Side-chain changes in a minibinder against cytidine deaminase

The starting design is an 80-residue minibinder of two helices, and the model cannot place it with confidence on its target, cytidine deaminase. None of the binders described here has been made or tested, so all structures and binding outcomes are predictions.

Target sequence: MHPEDWQALHDRLLPEAIAAAASAWCPHSEFPVGAALLTADDRVIRGCNVENVSFGLTNCAERSALFSAISQGLAAGSFKGMLVYAPKVPVISPCGACRQVMLELMALDCPVICVGHDPAATRHWTVGKLLPGAFCEF

Starting design: SEMLRELRRMLQTLFEEDLELERMMMMAVAEAFRAERAGDEEMAEYYRELARRLMRMQFEATNKFDYVLEIYNELYDIEN

Co-folded model of the target and the binder:
């Protein structure tokens, strides 16, 4: 993917991910995260982290966006990109559980941009690079 | 290659640690919420602090995973 394409994706998705982080329900961790998912028809679906009293029901921003998209009828593997934003760290990376879900629901070459409060720390990944095929065989 | 297999083994260990820390952080959040509803603010704050400490540990584990992962991906592309 050319640097111009990364920048265009970043500029398209970052405002949405920032807005999503503002909606986070994280009263106990106080660590907001926002995600923006670009659909095949150029819509953006937001997700934010939501904490829950039940063990295992706390949900991350990436999963919130992906699950919303699937429940709206969008096809797995059809997404054109995702950006994940967290204001309280220099850069955020998807956690291991989110990487597994992303591998199942996103194309391997789908771009993923990880952003925090330090623009110089911004990371560019593809889904396949976040969790190589050797891991998905477990 | 032998190097790729060793890097994969290292990544598997770090990946499992990440998942464990997330699970523990979620438990701490749940316990903080439960203590809050029971009116035990002292225990609620203890578990909130524990959740934040576990989240920091997870962030550090994820950073190490990413450093090793970049090496793995580069070598994989060269060999395949």
């Amino acid at each position: 993917m050319h640097p111009e394409d990364w920048q265009a994706l970043h500029d398209r998705l970052l405002p949405e991910a920032i807005a999503a982080a503002a909606s986070a329900w994280c009263p106990h961790s106080e660590f907001p995260v926002g995600a923006a998912l670009l659909t095949a028809d150029d819509r953006v679906i937001r997700g934010c982290n939501v904490e829950n009293v039940s063990f295992g029901l706390t949900n991350c921003a990436e999963r919130s966006a992906l699950f919303s998209a699937i429940s709206q009828g969008l096809a797995a593997g059809s997404f054109k990109g995702m950006l994940v934003y967290a204001p309280k760290v220099p850069v955020i990376s998807p956690c291991g559980a989110c990487r597994q879900v992303m591998l199942e629901l996103m194309a391997l070459d789908c771009p993923v941009i990880c952003v925090g409060h330090d623009p110089a720390a911004t990371r560019h990944w593809t889904v396949g690079k976040l969790l190589p095929g050797a891991f998905c065989e477990f | 290659s032998e190097m790729l297999r060793e890097l994969r083994r290292m990544l598997q260990t770090l990946f499992e640690e990440d998942l464990e820390l997330e699970r523990m952080m979620m438990m701490a959040v749940a316990e903080a919420f439960r203590a809050e509803r029971a009116g035990d603010e002292e225990m609620a704050e203890y578990y909130r602090e524990l959740a934040r400490r576990l989240m920091r540990m997870q962030f550090e584990a994820t950073n190490k995973f990413d450093y090793v992962l970049e090496i793995y991906n580069e070598l994989y592309d060269i060999e395949n």

Each mutant is built on the best design so far and compared with it. All changes are in the binder.

The first mutant, Glu70Pro + Tyr72Lys, alters two residues late in the second helix, neither of which has a definable target partner yet. Relative to the starting design, it is predicted to bind worse, and it is dropped. Its placement is also uncertain, so contacts cannot explain the result. Proline tends to disrupt helices and may do so here, although the two changes are not separated.

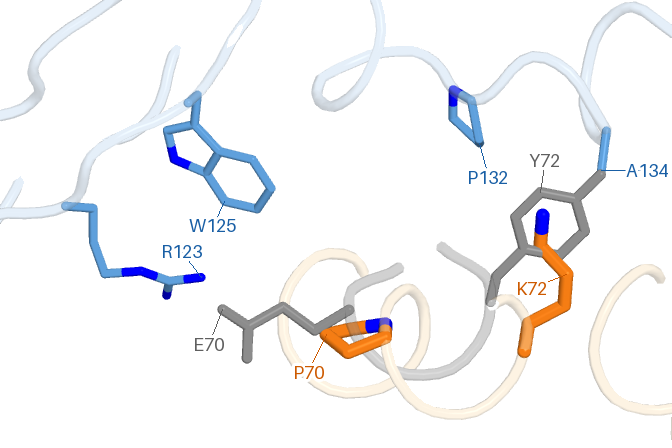
Glu70Pro + Tyr72Lys, with old side chains in gray, new ones in orange, and target residues Arg123, Trp125, Pro132 and Ala134 in blue. Throughout, dashed lines are the polar contacts of just the one model drawn; the text follows the consensus of the predictions, so the two can differ.

Arg8Leu replaces a charged residue early in the first helix, again one with no assignable contacts. According to the structural model, the change increases binding to the target, and it is kept. The binder now takes a defined position, with Leu8 against the target's Pro132, Ala134 and Phe135. This patch is nonpolar and likely suits leucine better than arginine, whose charge is costly to bury.

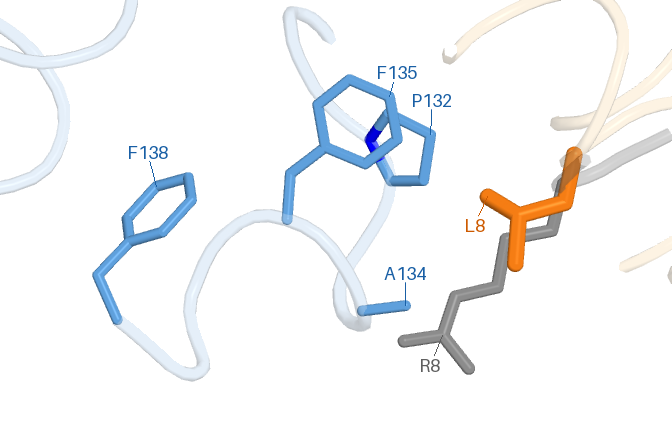
Arg8Leu beside target residues Pro132, Ala134, Phe135 and Phe138.

Arg23Leu changes a first-helix residue that only grazes the target's Phe55. Once it is made, the binder is expected to grip the target about as tightly as the best design so far does, and Arg23 stays. Leu23 rests against Phe55, and the binder's Phe33 gains contact with the target's Pro27. These added contacts bring no evident benefit, which suggests that position 23 contributes little.

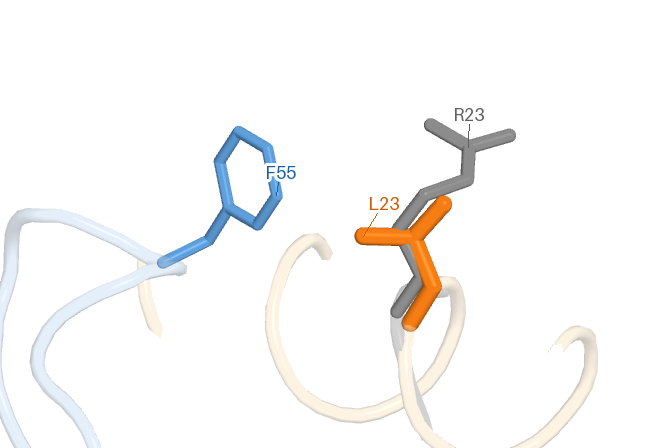
Arg23Leu beside target residue Phe55.

Thr62Ile lies in the second helix, where threonine makes only glancing contact with the target's Ser93, Pro94 and Arg99. With this change, the binder is predicted to grip the target far better, and the mutant becomes the best design so far. Ile62 settles against the target's Cys95. Elsewhere, the binder's Arg48 gains a hydrogen bond to target His28, while its Asp66 loses a salt bridge to target Arg123. The larger, nonpolar isoleucine probably fills space that threonine leaves open.

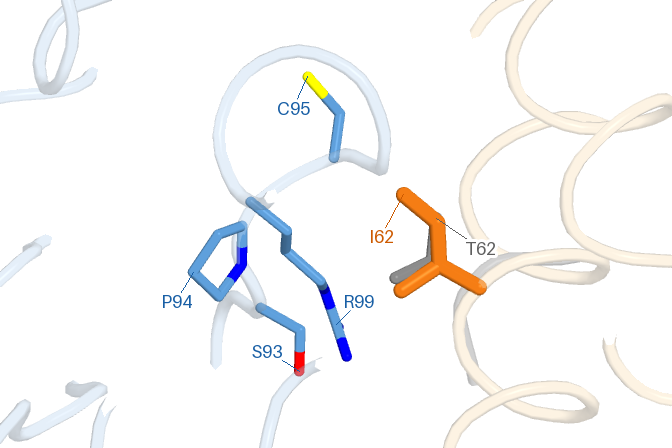
Thr62Ile with target residues Ser93, Pro94, Cys95 and Arg99.

Phe15Gln + Leu19Tyr alters adjacent turns of the first helix. Phe15 lies against the target's Gly96, Gln100, Leu131 and Phe135, and Leu19 against its Gly96 and Ala97. Per the model, the pair probably lowers affinity by a large margin, and it is discarded. Gln15 keeps only Phe135, whereas Tyr19 retains both of leucine's partners. Loss of the aromatic ring at position 15 is the likelier cause, though the bulk of tyrosine may contribute.

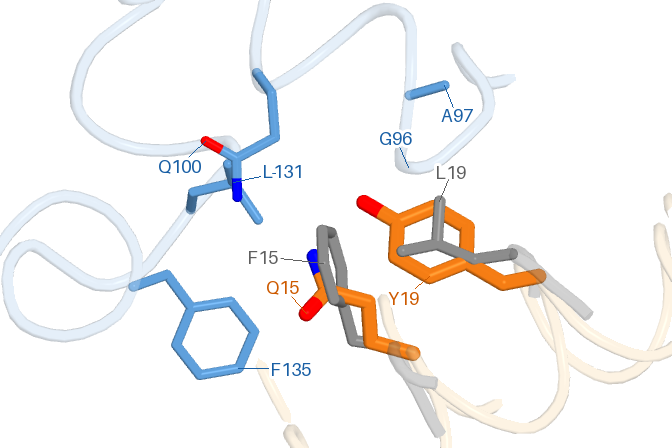
Phe15Gln + Leu19Tyr with target residues Gly96, Ala97, Gln100, Leu131 and Phe135.

Phe33Leu changes a first-helix residue that touches the target's loop residues Trp25, Pro27, His28, Glu51, Asn52 and Val53. Predicted binding suffers, and Phe33 is retained. Leu33 reaches only His28 and Val53, and the binder's Arg48 loses both its hydrogen bond and its packing with His28. Leucine is hydrophobic too, but it seems too small to span the two loops as the ring does.

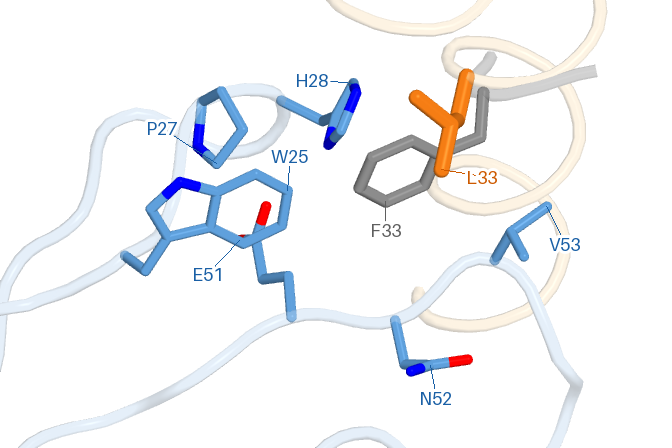
Phe33Leu among target residues Trp25, Pro27, His28, Glu51, Asn52 and Val53.

Arg52Ser changes a second-helix residue that hydrogen-bonds to the backbone of the target's His28 and lies along its Ser29. Relative to the best design so far, this mutant is expected to bind worse, and it is set aside. Ser52 makes no lasting contact with the target. Serine can donate a hydrogen bond, but it is presumably too short to reach this loop.

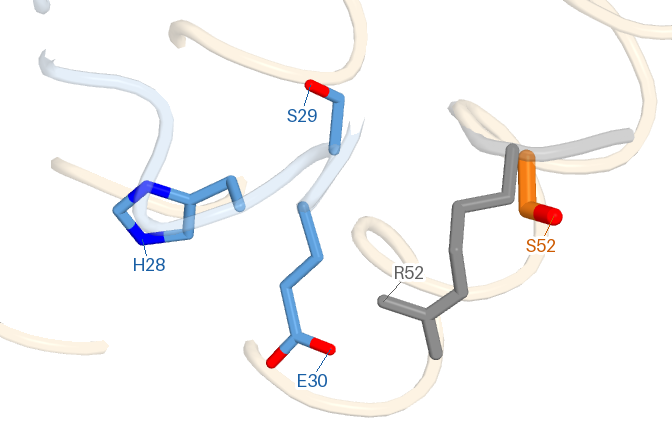
Arg52Ser with target residues His28, Ser29 and Glu30.

Met27Glu puts an acidic side chain in the first helix, where methionine leans on the target's Phe55. According to the structural model, it leaves binding essentially unaffected, and it is not carried forward. Glu27 still lies against Phe55. Its methylene groups may supply that contact while the charged end stays in water.

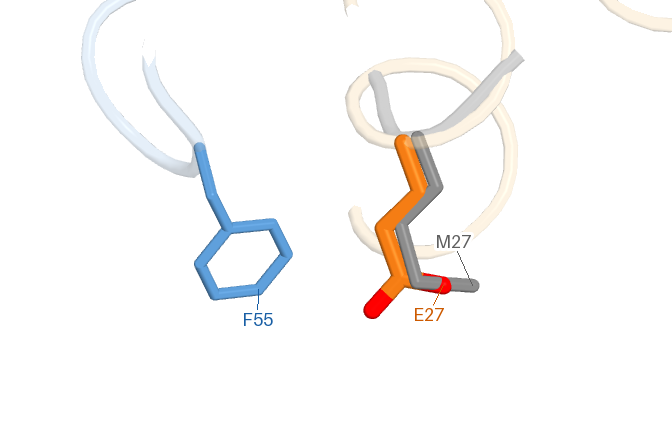
Met27Glu beside target residue Phe55.

Phe33Leu + Ile62Val changes both the ring that spans the target's His28 and Val53 loops and the isoleucine against its Cys95. Once both changes are made, the binder is expected to grip far more loosely than the best design so far, and neither is kept. Leu33 touches target His28, Asn52 and Val53, while Val62 only skims target Ser93, Pro94, Cys95 and Arg99. The binder's Met27 also leaves target Phe55, and its Arg48 loses the hydrogen bond to His28. Because Phe33Leu alone costs less, the shorter side chain at position 62 probably adds a penalty.

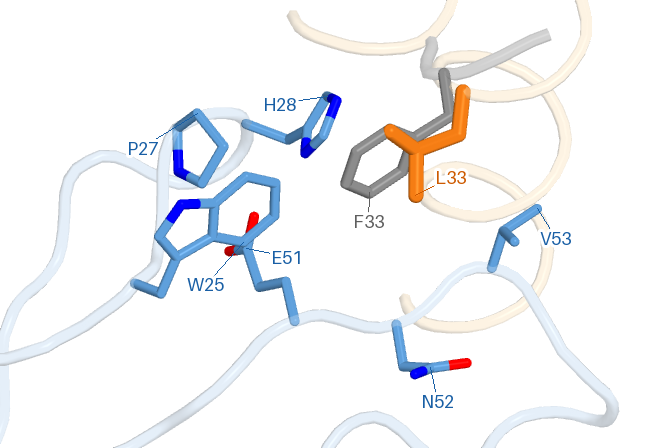
The Phe33Leu change of this mutant, with target residues Trp25, Pro27, His28, Glu51, Asn52 and Val53.

Phe15Asn + Val29Lys alters two first-helix sites. Phe15 meets the target's Gly96, Gln100, Leu131 and Phe135, and Val29 meets its His28 and Glu51. With these changes, the modelled binder grips the target far worse, and the mutant is dropped. It can no longer be placed reliably, so its contacts offer no explanation. Two hydrophobic contact residues have become polar or charged, and either or both could be responsible.

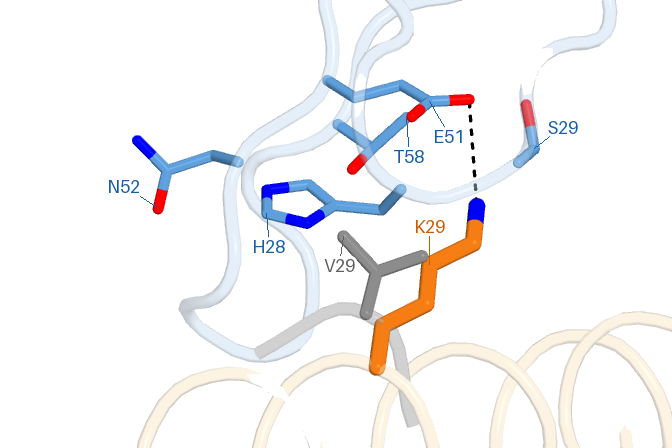
The Val29Lys change, with target residues His28, Ser29, Glu51, Asn52 and Thr58.

Glu31Leu replaces a first-helix residue that has no persistent contact with the target. Per the model, it probably lowers affinity, and Glu31 stays. Leu31 brushes the target's Phe55, and the binder's Glu22 gains contact with target Cys95. These contacts do not account for the decline. One possibility is that a position largely outside the interface is better served by a charged side chain.

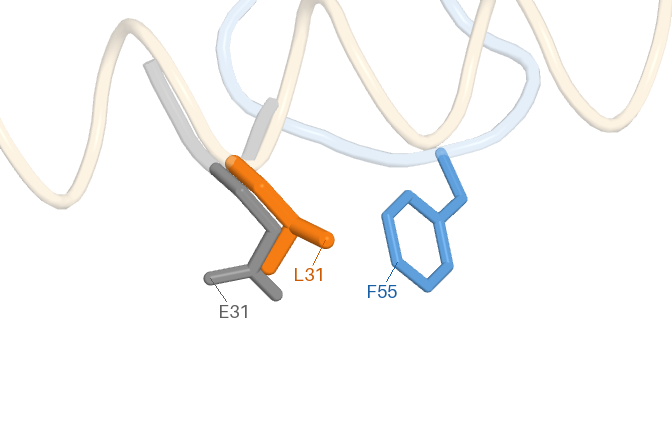
Glu31Leu near target residue Phe55.

Val29Thr swaps a methyl group for a hydroxyl in the residue that touches the target's His28 and Glu51. Computed binding suffers greatly, and the change is rejected. Thr29 keeps His28 but loses Glu51. The binder also loses the salt bridge from its Glu22 to target Arg63, and the contacts of its Ala30 and Ala32 with target Val53 and His28, respectively. Since threonine and valine are similar in shape, the likely cause is a polar group at a site that favors a nonpolar one.

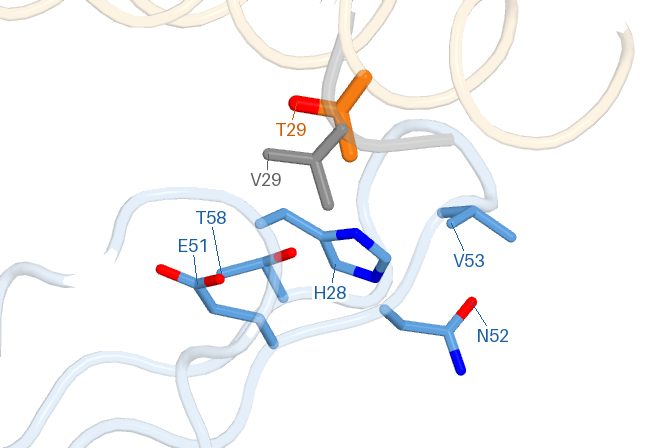
Val29Thr with target residues His28, Glu51, Asn52, Val53 and Thr58.

Val29Ile + Arg48Gly changes one residue in each helix. Val29 touches the target's His28 and Glu51, and Arg48 both lies against His28 and hydrogen-bonds to it. Relative to the best design so far, this mutant is predicted to bind better, and both changes are carried forward. Ile29 keeps both of valine's partners, Gly48 scarcely reaches His28, and the binder's Arg52 gains packing against target Glu30. Isoleucine may fill the site more fully, or removing Arg48 may let the loop settle against Arg52, but neither change is tried alone.

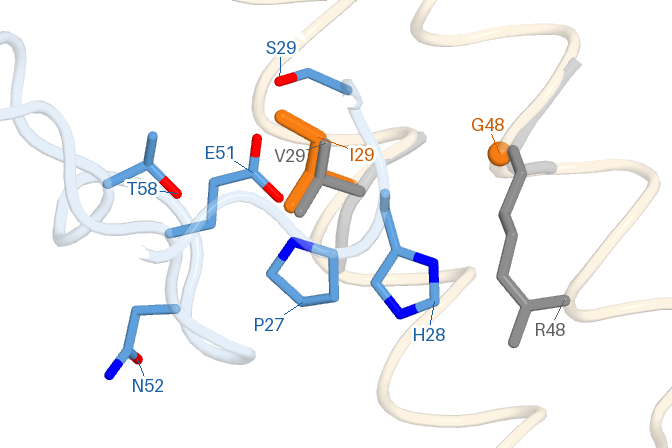
Val29Ile + Arg48Gly with target residues Pro27, His28, Ser29, Glu51, Asn52 and Thr58.

Arg37Leu + Asp66Phe replaces two charged residues. Arg37, in the first helix, rests on the target's Val53. Asp66, in the second, hydrogen-bonds to target Ser93, forms salt bridges with Arg99 and, in this design, Arg123, and touches Trp125. According to the structural model, the pair greatly decreases binding, and it is discarded. Leu37 hardly meets Val53, while Phe66 lies against target Ser93, Arg99, Trp125 and Leu130 without polar bonds. The binder's Asp18 gains a salt bridge to Arg99, but its Arg34 loses a hydrogen bond to the Val53 backbone. Removing an acid from beside two target arginines is a plausible cause, though Leu37 may share the cost.

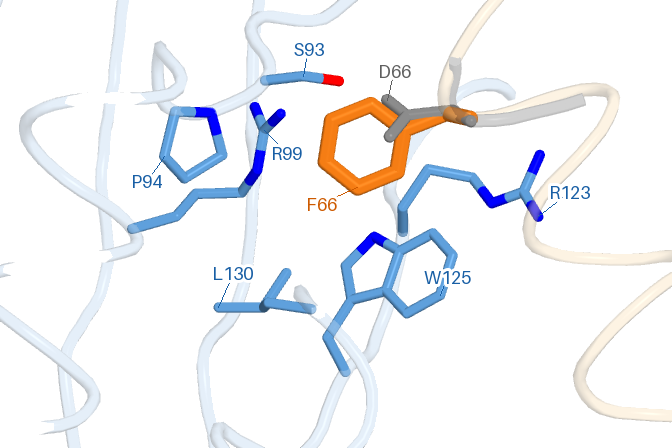
The Asp66Phe change, with target residues Ser93, Pro94, Arg99, Arg123, Trp125 and Leu130.

Arg37Glu + Arg52Leu replaces two arginines. Arg37 touches the target's Val53, while Arg52 hydrogen-bonds to the backbone of target His28, lies along Ser29 and Glu30, and forms a salt bridge with Glu30. Once these changes are made, the binder is predicted to hold the target more loosely than the best design so far, so both arginines stay. Glu37 has no stable partner, and Leu52 only grazes Ser29. The binder's Glu36 gains contact with His28, but its Leu19 and Ile29 lose target Gly96 and His28, respectively, and its Arg34 loses the bond to Val53. As with Arg52Ser, the loss of polar bonds at position 52 probably matters, although position 37 may also contribute.

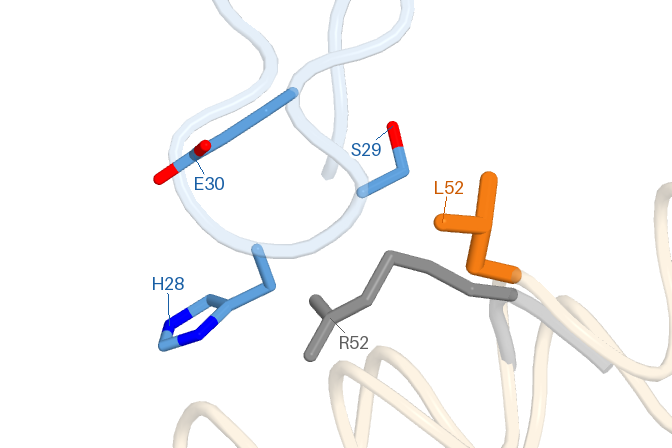
The Arg52Leu change, with target residues His28, Ser29 and Glu30.

Leu11Ala + Asp18Arg lies in the first helix, where Leu11 rests against the target's Phe135 and Asp18 hydrogen-bonds to the backbone of its Gly96. With this pair, the binder is computed to grip far worse, and the mutant is dropped. Ala11 scarcely reaches Phe135, and Arg18 only brushes target Cys95 and Gly96. The binder's Leu8 loses target Pro132 and its Phe15 loses target Gln100 and Leu131, although its Phe59 gains target Val89. A smaller hydrophobic side chain and a missing hydrogen bond may together loosen this stretch of helix.

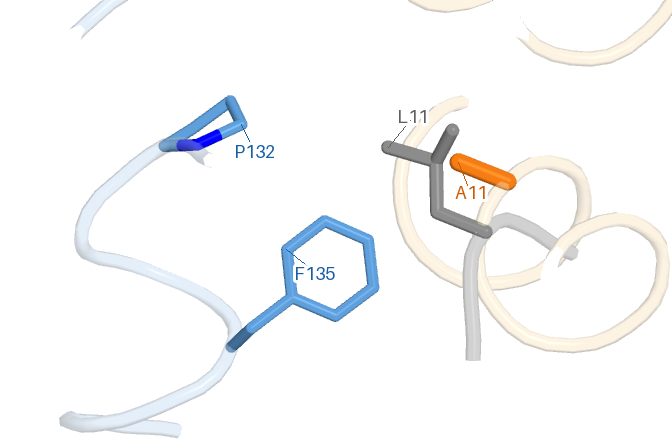
The Leu11Ala change, with target residues Pro132 and Phe135.

Met55Val + Phe59Val alters two second-helix residues that both touch the target's Phe31, with Phe59 also reaching its Ile92. Per the model, the pair probably boosts affinity, and it is kept. Both valines contact Phe31, and the Ile92 contact is lost. The binder's Ile62 gains target Ser93, while its Ile29 loses target His28. The smaller side chains may let the helix seat more closely, but the contacts do not establish this or show which change matters.

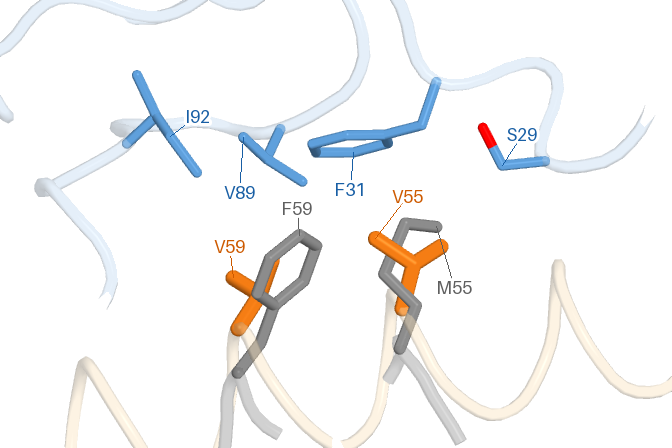
Met55Val + Phe59Val with target residues Ser29, Phe31, Val89 and Ile92.

This last mutant is the best design overall, carrying Arg8Leu + Val29Ile + Arg48Gly + Met55Val + Phe59Val + Thr62Ile. It is predicted to bind far better than the starting design, and its interface is modelled with confidence.

Final design: SEMLRELLRMLQTLFEEDLELERMMMMAIAEAFRAERAGDEEMAEYYGELARRLVRMQVEAINKFDYVLEIYNELYDIEN

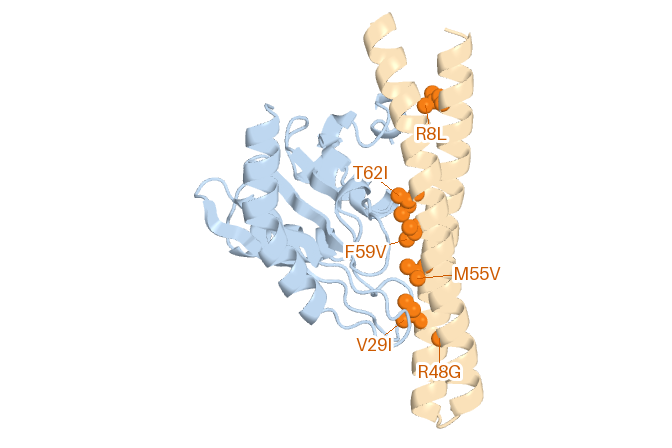
The whole final complex, with the target in pale blue, the binder in pale orange, and side chains that differ from the start as orange spheres.

Against this target, the predictions favor hydrophobic side chains of the right size at several patches. Binder Leu8 and Phe15 cover the surface around the target's Leu131, Pro132 and Phe135, and Ile62 fits against its Cys95. At the target's His28 and Glu51 loops, they favor an aromatic ring at binder position 33 and a branched nonpolar residue at position 29. Valines at binder positions 55 and 59, tried only as a pair, suffice against the target's Phe31.

The predictions also favor keeping the binder's polar anchors. Arg52, which reaches the target's His28 backbone and Glu30, has the most direct support. Asp66, beside target Ser93 and Arg99, and Asp18, at the backbone of target Gly96, are supported only by double mutants, as is the binder's Leu11. Binder positions 23 and 27, next to target Phe55, tolerate the changes tried without gaining from them. The changes to avoid in the binder are polar residues at 29 and probably 15, smaller side chains at 33, 52 and 62, leucine at 31, and probably loss of either aspartate or a proline within the second helix.